A nanobody against an archaeal DUF424 domain-containing protein

The site on this archaeal DUF424 domain-containing protein posed a problem of mixed chemistry. Helix ends, loops and a strand placed nonpolar side chains among charges and exposed backbone groups, so a binder had to cover oily surface without stranding polar atoms away from water.

Target sequence: MIYLKINKTEQNEIIALCDSNLIGKSFSEKDLNLDVNERFYKGDVLDEDKIVKILMNARNINIVGEEAMRLAVKHNIVEKENIIKIKNIPHSIIFEI

Starting nanobody: QVQLQESGGGLVQPGGSLRLSCAASGFTISSYQMRWYRQAPGEEREFVAFISGSNGYTNYADSVKGRFTISRDNGKNTLYLQMNSLKPEDTAVYFCVAMKAFVESSWGQGTQVTVSS

Predicted starting complex, target first:
């Protein structure tokens, strides 16, 4: 199950896509840390088509977890070489420059 | 310094064609997913098309499939949008953007910032 969270700030919007079973967990490996905090990642469960439409219009995307990443790779939102793993948990951040 | 400069817009009759260009400087477009968006007055911007940086995969909004073609010329570091069979609903300002992936960087422990008014 995948959560999608729209995190709005004053002049920014970050779309978080996350496997539901990772919520509240933290992962560390060498100098890499990943904190899957509820406030940022726990959002709504949406249909795949709706998730893809949101990601296509997003300026900033933060993706955590195998299921979420598999969806993003399937739709070419994320390329495999742009995925890092922290304790075998895949993570990618994509943003408009 | 990173820059993207769009060109090729104009006035055209329904059914006509335009080719938009997006010249990039300060970075190599083949290393990034490049996207076109459009924005009509009073509307939020709308995804039009993207081309992936590594494998050249393309994707299109349903409203433009079969009519628009995204492409790039890596030698000129330029992105293109060929727009055919144009309709009045395609009227908008068109933007190109580059999407960067954050890889191979360390994450700090983070620091809490609280702003209260």
């Amino acid at each position: 199950m995948i959560y999608l969270k729209i995190n709005k700030t004053e002049q920014n919007e970050i779309i978080a896509l996350c496997d539901s079973n990772l919520i509240g967990k933290s992962f560390s490996e060498k100098d890499l840390n990943l904190d899957v905090n509820e406030r940022f990642y726990k959002g709504d469960v949406l249909d795949e088509d709706k998730i893809v439409k949101i990601l296509m219009n997003a300026r900033n995307i933060n993706i955590v977890g195998e299921e979420a990443m598999r969806l993003a790779v399937k739709h070419n939102i994320v390329e495999k070489e742009n995925i890092i793993k922290i304790k075998n948990i895949p993570h990618s951040i994509i943003f408009e420059i | 310094q990173v820059q993207l400069q769009e060109s090729g817009g104009g006035l055209v009759q329904p059914g006509g064609s335009l080719r938009l260009s997006c010249a990039a400087s300060g970075f190599t477009i083949s290393s990034y997913q490049m996207r076109w968006y459009r924005q009509a007055p009073g509307e939020e911007r709308e995804f039009v098309a993207f081309i992936s940086g590594s494998n050249g995969y393309t994707n299109y909004a349903d409203s433009v499939k079969g009519r628009f073609t995204i492409s790039r010329d890596n030698g000129k570091n330029t992105l293109y949008l060929q727009m055919n069979s144009l309709k009045p609903e395609d009227t908008a300002v068109y933007f190109c953007v580059a999407m960067k992936a954050f890889v191979e960087s360390s994450w700090g422990q983070g620091t809490q910032v609280t702003v209260s008014s």

All structures and outcomes here came from computation, and none was measured at the bench. Residues belong to the binder unless marked as the target's.

In the starting design, which was the first lead, R35, Y37, F47 and F50 gathered around target M56. CDR2 met target N76 and E79, while CDR3 ran along target I93 to I97.

1. Given N55S, A101G and S105T, the variant was expected to fall short of the current lead in binding the target. A101 had rested against target N82, N55 had grazed target N76, and S105 had lacked a steady partner. The variant could not be placed reliably. Glycine may have loosened CDR3, but no edit could be singled out.

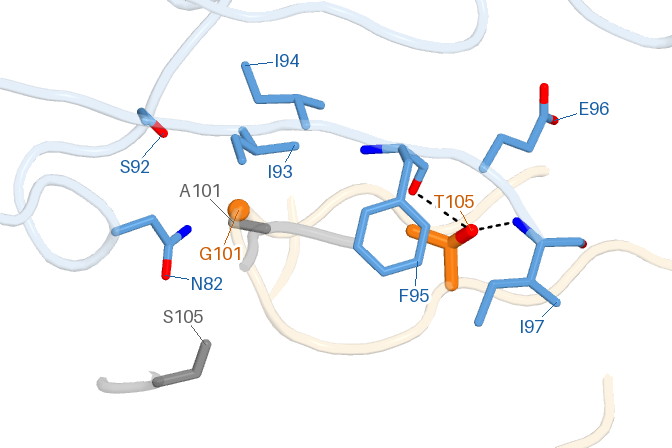
A101G and S105T near target N82 and S92 to I97, with old side chains gray, new ones orange and target residues blue. Each close-up shows one of several predicted models, with close polar atoms joined by dashes; only those that persist from model to model count as bonds in the text.

2. The R35L, F50N and S52V variant was predicted to leave the binder far less able to bind. R35 had hydrogen-bonded to the backbone of target L55 and M56, F50 had covered target M56 and N76, and S52 had brushed target E79. No dependable pose emerged, plausibly because the arginine's hydrogen bonds and the aromatic cover disappeared together.

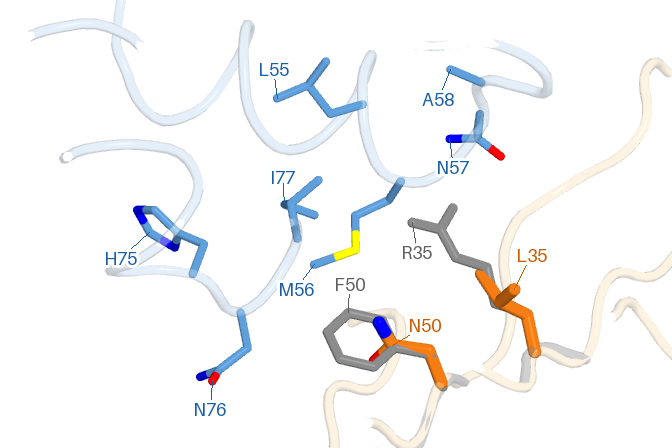
R35L and F50N, laid onto the earlier pose, near target L55, M56 and N76.

3. Consider V103I. It left predicted binding about the same, and the lead was retained. Valine had touched target N82 and I84, whereas isoleucine, in a shifted pose, met only target N82. The extra carbon apparently bought nothing.

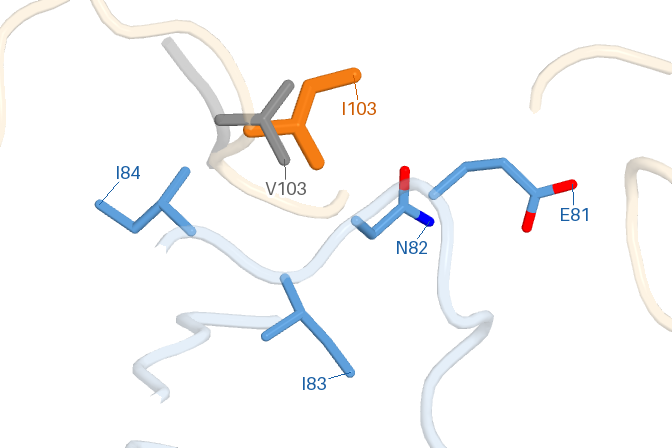
V103I beside target N82 and I84.

4. All told, the F50L, K100F and S105M variant was computed to bind more weakly. The edits took the ring away from target M56 and N76, replaced a lysine lying against target F95 and I97, and enlarged a serine with no steady contact. Without a trustworthy pose, their separate effects remained unknown.

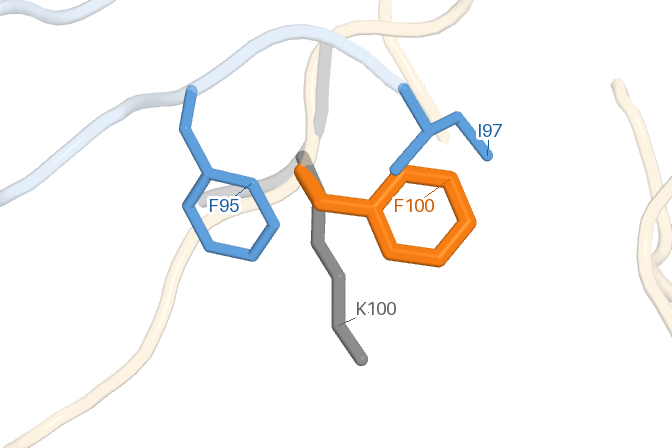
K100F beside target F95 and I97.

5. Here A101L was examined, and predicted binding was diminished by it. Alanine had fitted against target N82, while the leucine variant had no well-defined placement. The larger side chain may have lacked room.

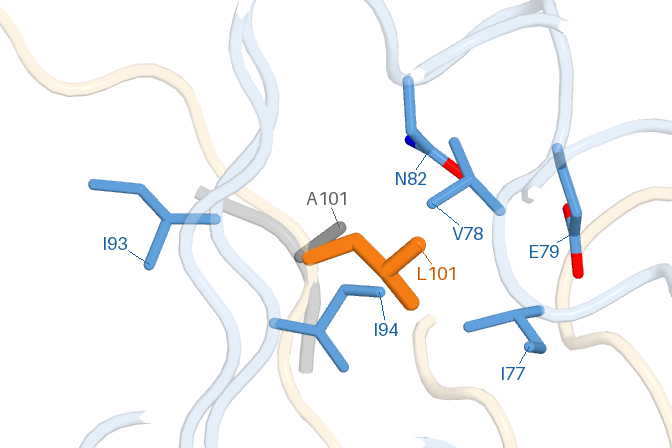
A101L near target N82, I93 and I94.

6. M99R, V103I and E104P together could be called a predicted winner for binding, and this variant became the current lead. M99 had lain along target I94 to E96. R99 kept the contact with target I94 and hydrogen-bonded to the backbone of target A58, using both its hydrocarbon stem and its polar tip. E104 had skimmed target I84, whereas P104 settled against target F95 and I97. Residue 103 left target N82 and I84 and only grazed target F95.

In the shifted pose, F102 gained target I84 and S92, and S105 paired with the backbone of target F95, although Y32, Y37 and R45 lost contacts. Since V103I alone had been neutral, the gain probably involved one or both of the other edits.

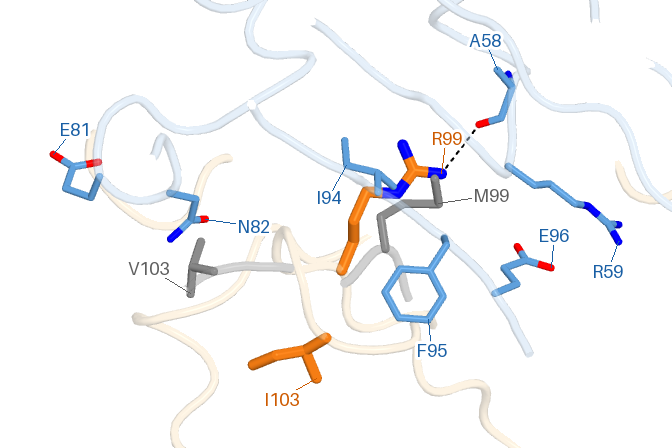
M99R and V103I near target A58, N82, I94 and F95.

7. Given S105K, the variant was expected to fall far short of the current lead. Serine had bonded to the backbone of target F95 through both its own backbone and its hydroxyl. The variant yielded no credible pose, suggesting that a long, charged chain could not replace that short link.

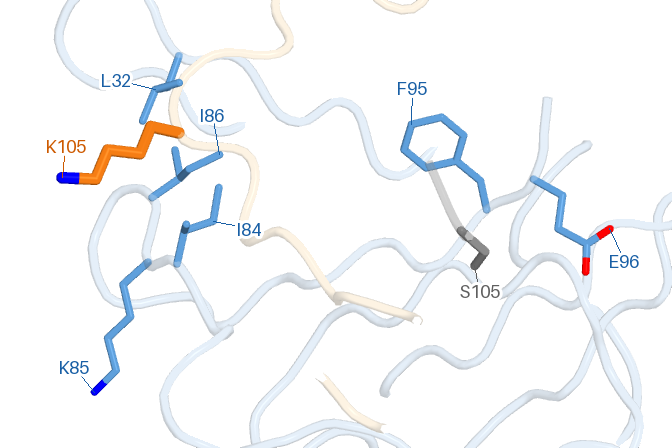
S105K, laid onto the earlier pose, near target F95 and E96.

8. The G53L, N55Y and P104I variant was modelled as much less able to bind. The G53 backbone had bonded to target E79, N55 had brushed target N76, and P104 had rested on target F95 and I97. The new arrangement was uncertain. Added bulk in CDR2 or the loss of proline's rigidity could have been responsible.

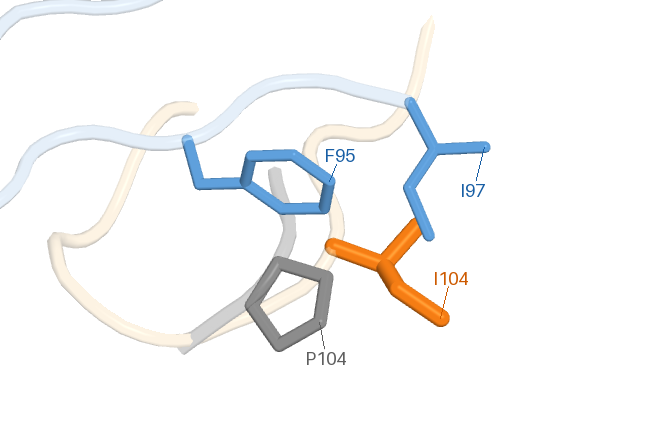
P104I beside target F95 and I97.

9. Consider I103G. It greatly hurt predicted binding. Both residues made only glancing contact with target F95, but neighbouring P104 lost its hold on target F95 and I97. New polar links from R35 and Y37 to target E96 did not compensate. Isoleucine probably supported a loop shape that flexible glycine could not maintain.

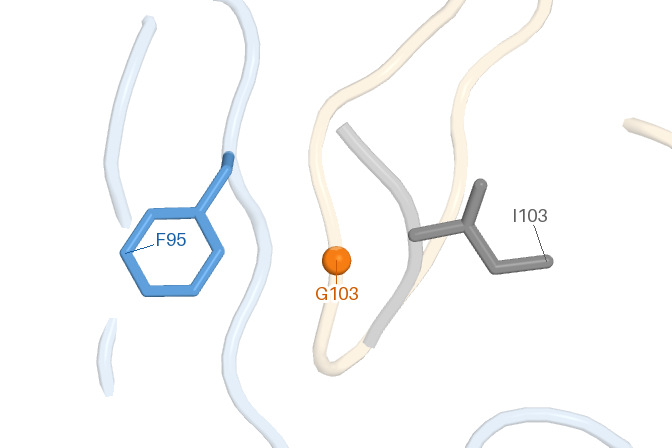
I103G beside target F95.

10. All told, the R35Y variant was predicted to bind more weakly. Arginine had donated a hydrogen bond to the backbone of target M56, whereas tyrosine scarcely reached target M56 and N76. F50 also lost contact with target M56. The rigid ring seemed a poor substitute for a long, flexible donor.

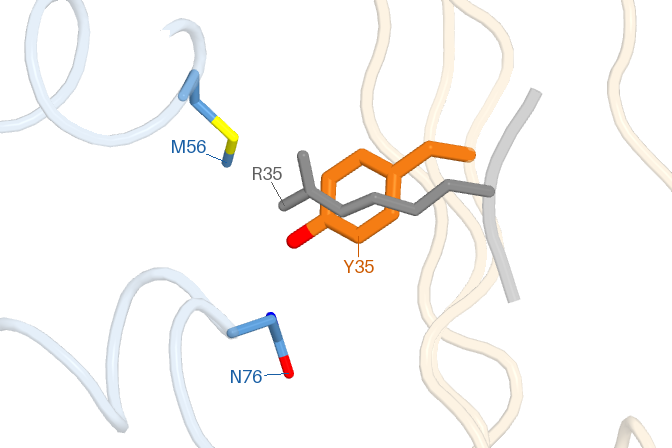
R35Y beside target M56 and N76.

11. Here G53W, S54G and F102K were examined, and computed binding was sharply diminished. G53 and S54 had bonded to target E79, while F102 had nestled against target I84, S92 and I93. No reliable pose remained. A charge among those isoleucines was a likely burden, though the CDR2 edits could also have contributed.

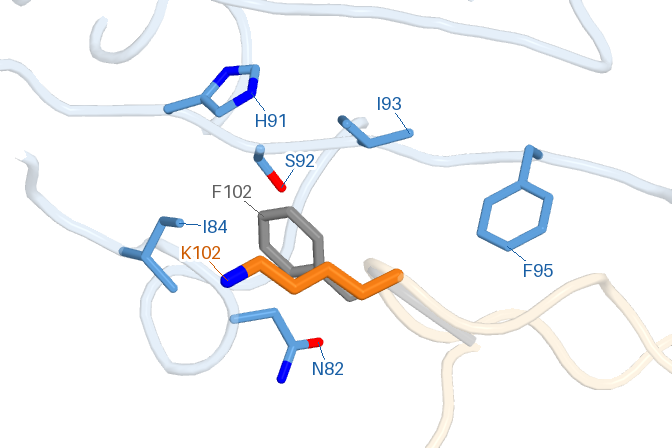
F102K, laid onto the earlier pose, near target I84, S92 and I93.

12. K100D could be called a heavy loser for predicted binding. Lysine had only brushed target N82, and the aspartate variant could not be positioned with confidence. So faint a contact did not explain the loss, although the reversed charge may have been repelled by the site's acidic groups.

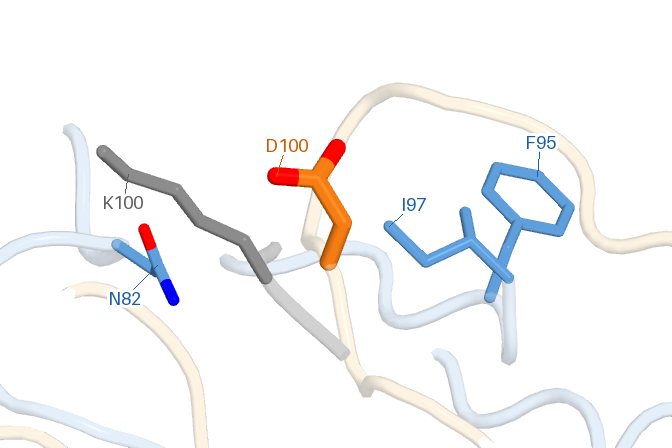
K100D near target N82, F95 and I97.

13. Given F50H, S52Y and R99K, the variant was expected to bind less well than the current lead. H50 kept target N76 but lost target M56. Y52 lay against target N76 and E79 in place of serine's hydrogen bond to the latter. K99 exchanged target A58 and I94 for a salt bridge with target E96. R35 also lost its bond to target M56, so losses around that methionine may have outweighed the gains.

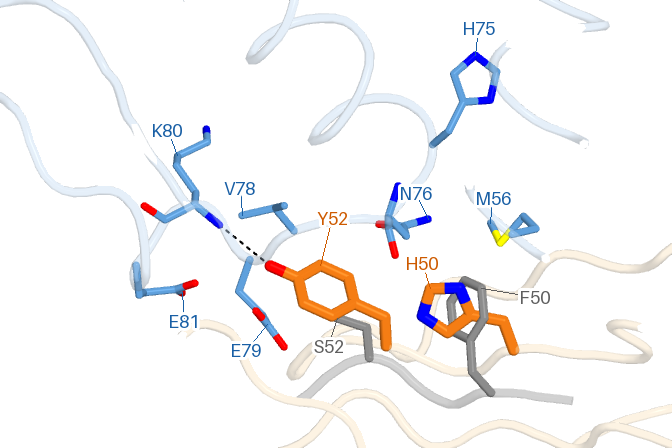
S52Y and F50H near target M56, N76 and E79.

14. The S54A, F102Y and I103V variant was predicted to leave the binder less able to bind. A54 gave up the hydrogen bond to target E79, and V103, like isoleucine, merely skimmed target F95. Y102 kept the ring's contacts and added hydrogen bonds to target H91 and S92. The cost could not be assigned to one edit.

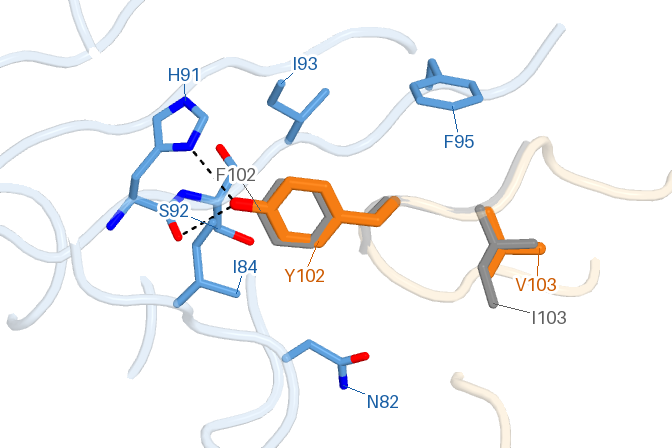
F102Y and I103V near target H91, S92, I93 and F95.

15. Consider S52V. It helped predicted binding, and the variant became the current lead. Serine had hydrogen-bonded to target E79, whereas valine pressed against target N76. G53 and S54 also released target E79, while Y37 regained the backbone of target M56 and R45 again met target R59. Compact packing apparently outweighed polar links that water could replace. This edit had also appeared in variant 2, where its companions or the earlier CDR3 presumably made the difference.

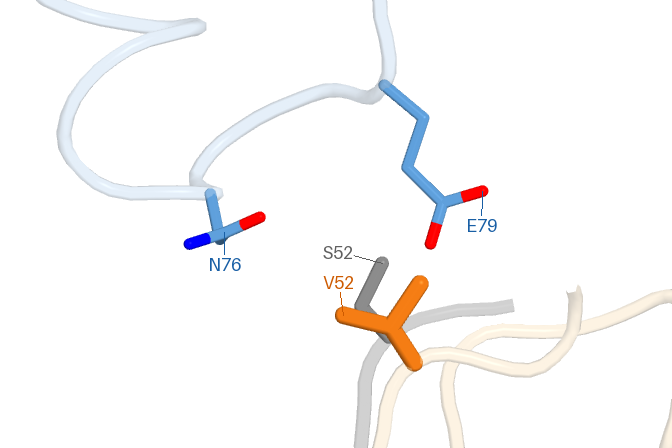
S52V beside target N76 and E79.

16. All told, the F102Y variant was computed to bind far more weakly, and the lead stood. Tyrosine preserved the contacts with target I84, S92 and I93 and added hydrogen bonds to target H91, so the contacts did not explain the loss. Stripping water from the hydroxyl may have cost more than those bonds returned, which would also fit variant 14.

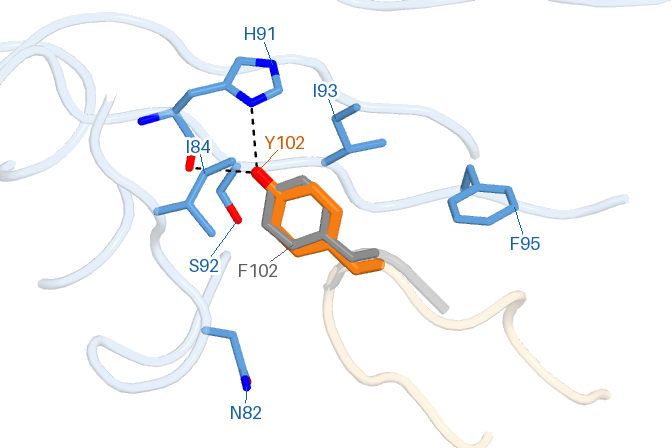
F102Y near target I84, H91, S92 and I93.

The best design overall was variant 15, which carried S52V, M99R, V103I and E104P. It had a confidently modelled interface and was predicted to bind far better than the start.

Final sequence: QVQLQESGGGLVQPGGSLRLSCAASGFTISSYQMRWYRQAPGEEREFVAFIVGSNGYTNYADSVKGRFTISRDNGKNTLYLQMNSLKPEDTAVYFCVARKAFIPSSWGQGTQVTVSS

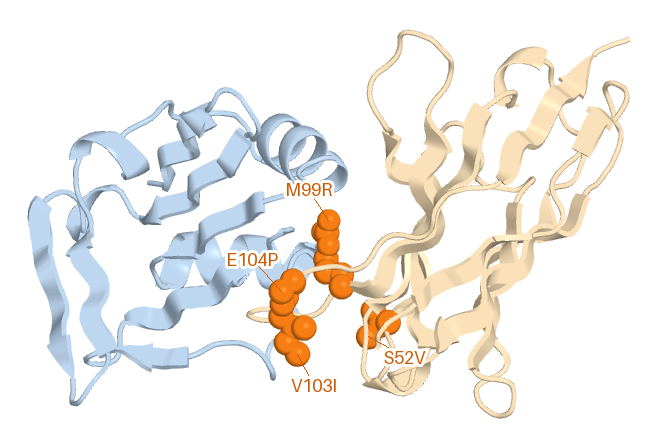
The whole final complex, with the target pale blue, the binder pale orange and side chains that differ from the start as orange spheres.

The predictions favored a binder that bonded to the target's backbone while covering nearby side chains. Around target M56 and N76, this meant a long donor at R35, aromatic cover from F50 and a compact nonpolar V52, supported by Q33, Y37, F47 and Y57, which were never varied. In CDR3, it meant R99 reaching target A58 and I94, a plain phenyl ring at F102 against target I84 and I93, P104 on target F95 and I97, and a small hydroxyl at S105. Nearby W107 held target E96.

The predictions disfavored tyrosine at binder positions 35 and 102, aspartate at 100, glycine at 103, lysine at 105 and, in the starting design, leucine at 101. Extra hydrogen bonds did not guarantee a predicted gain, and CDR3 residues that hardly touched the target were not necessarily free to change.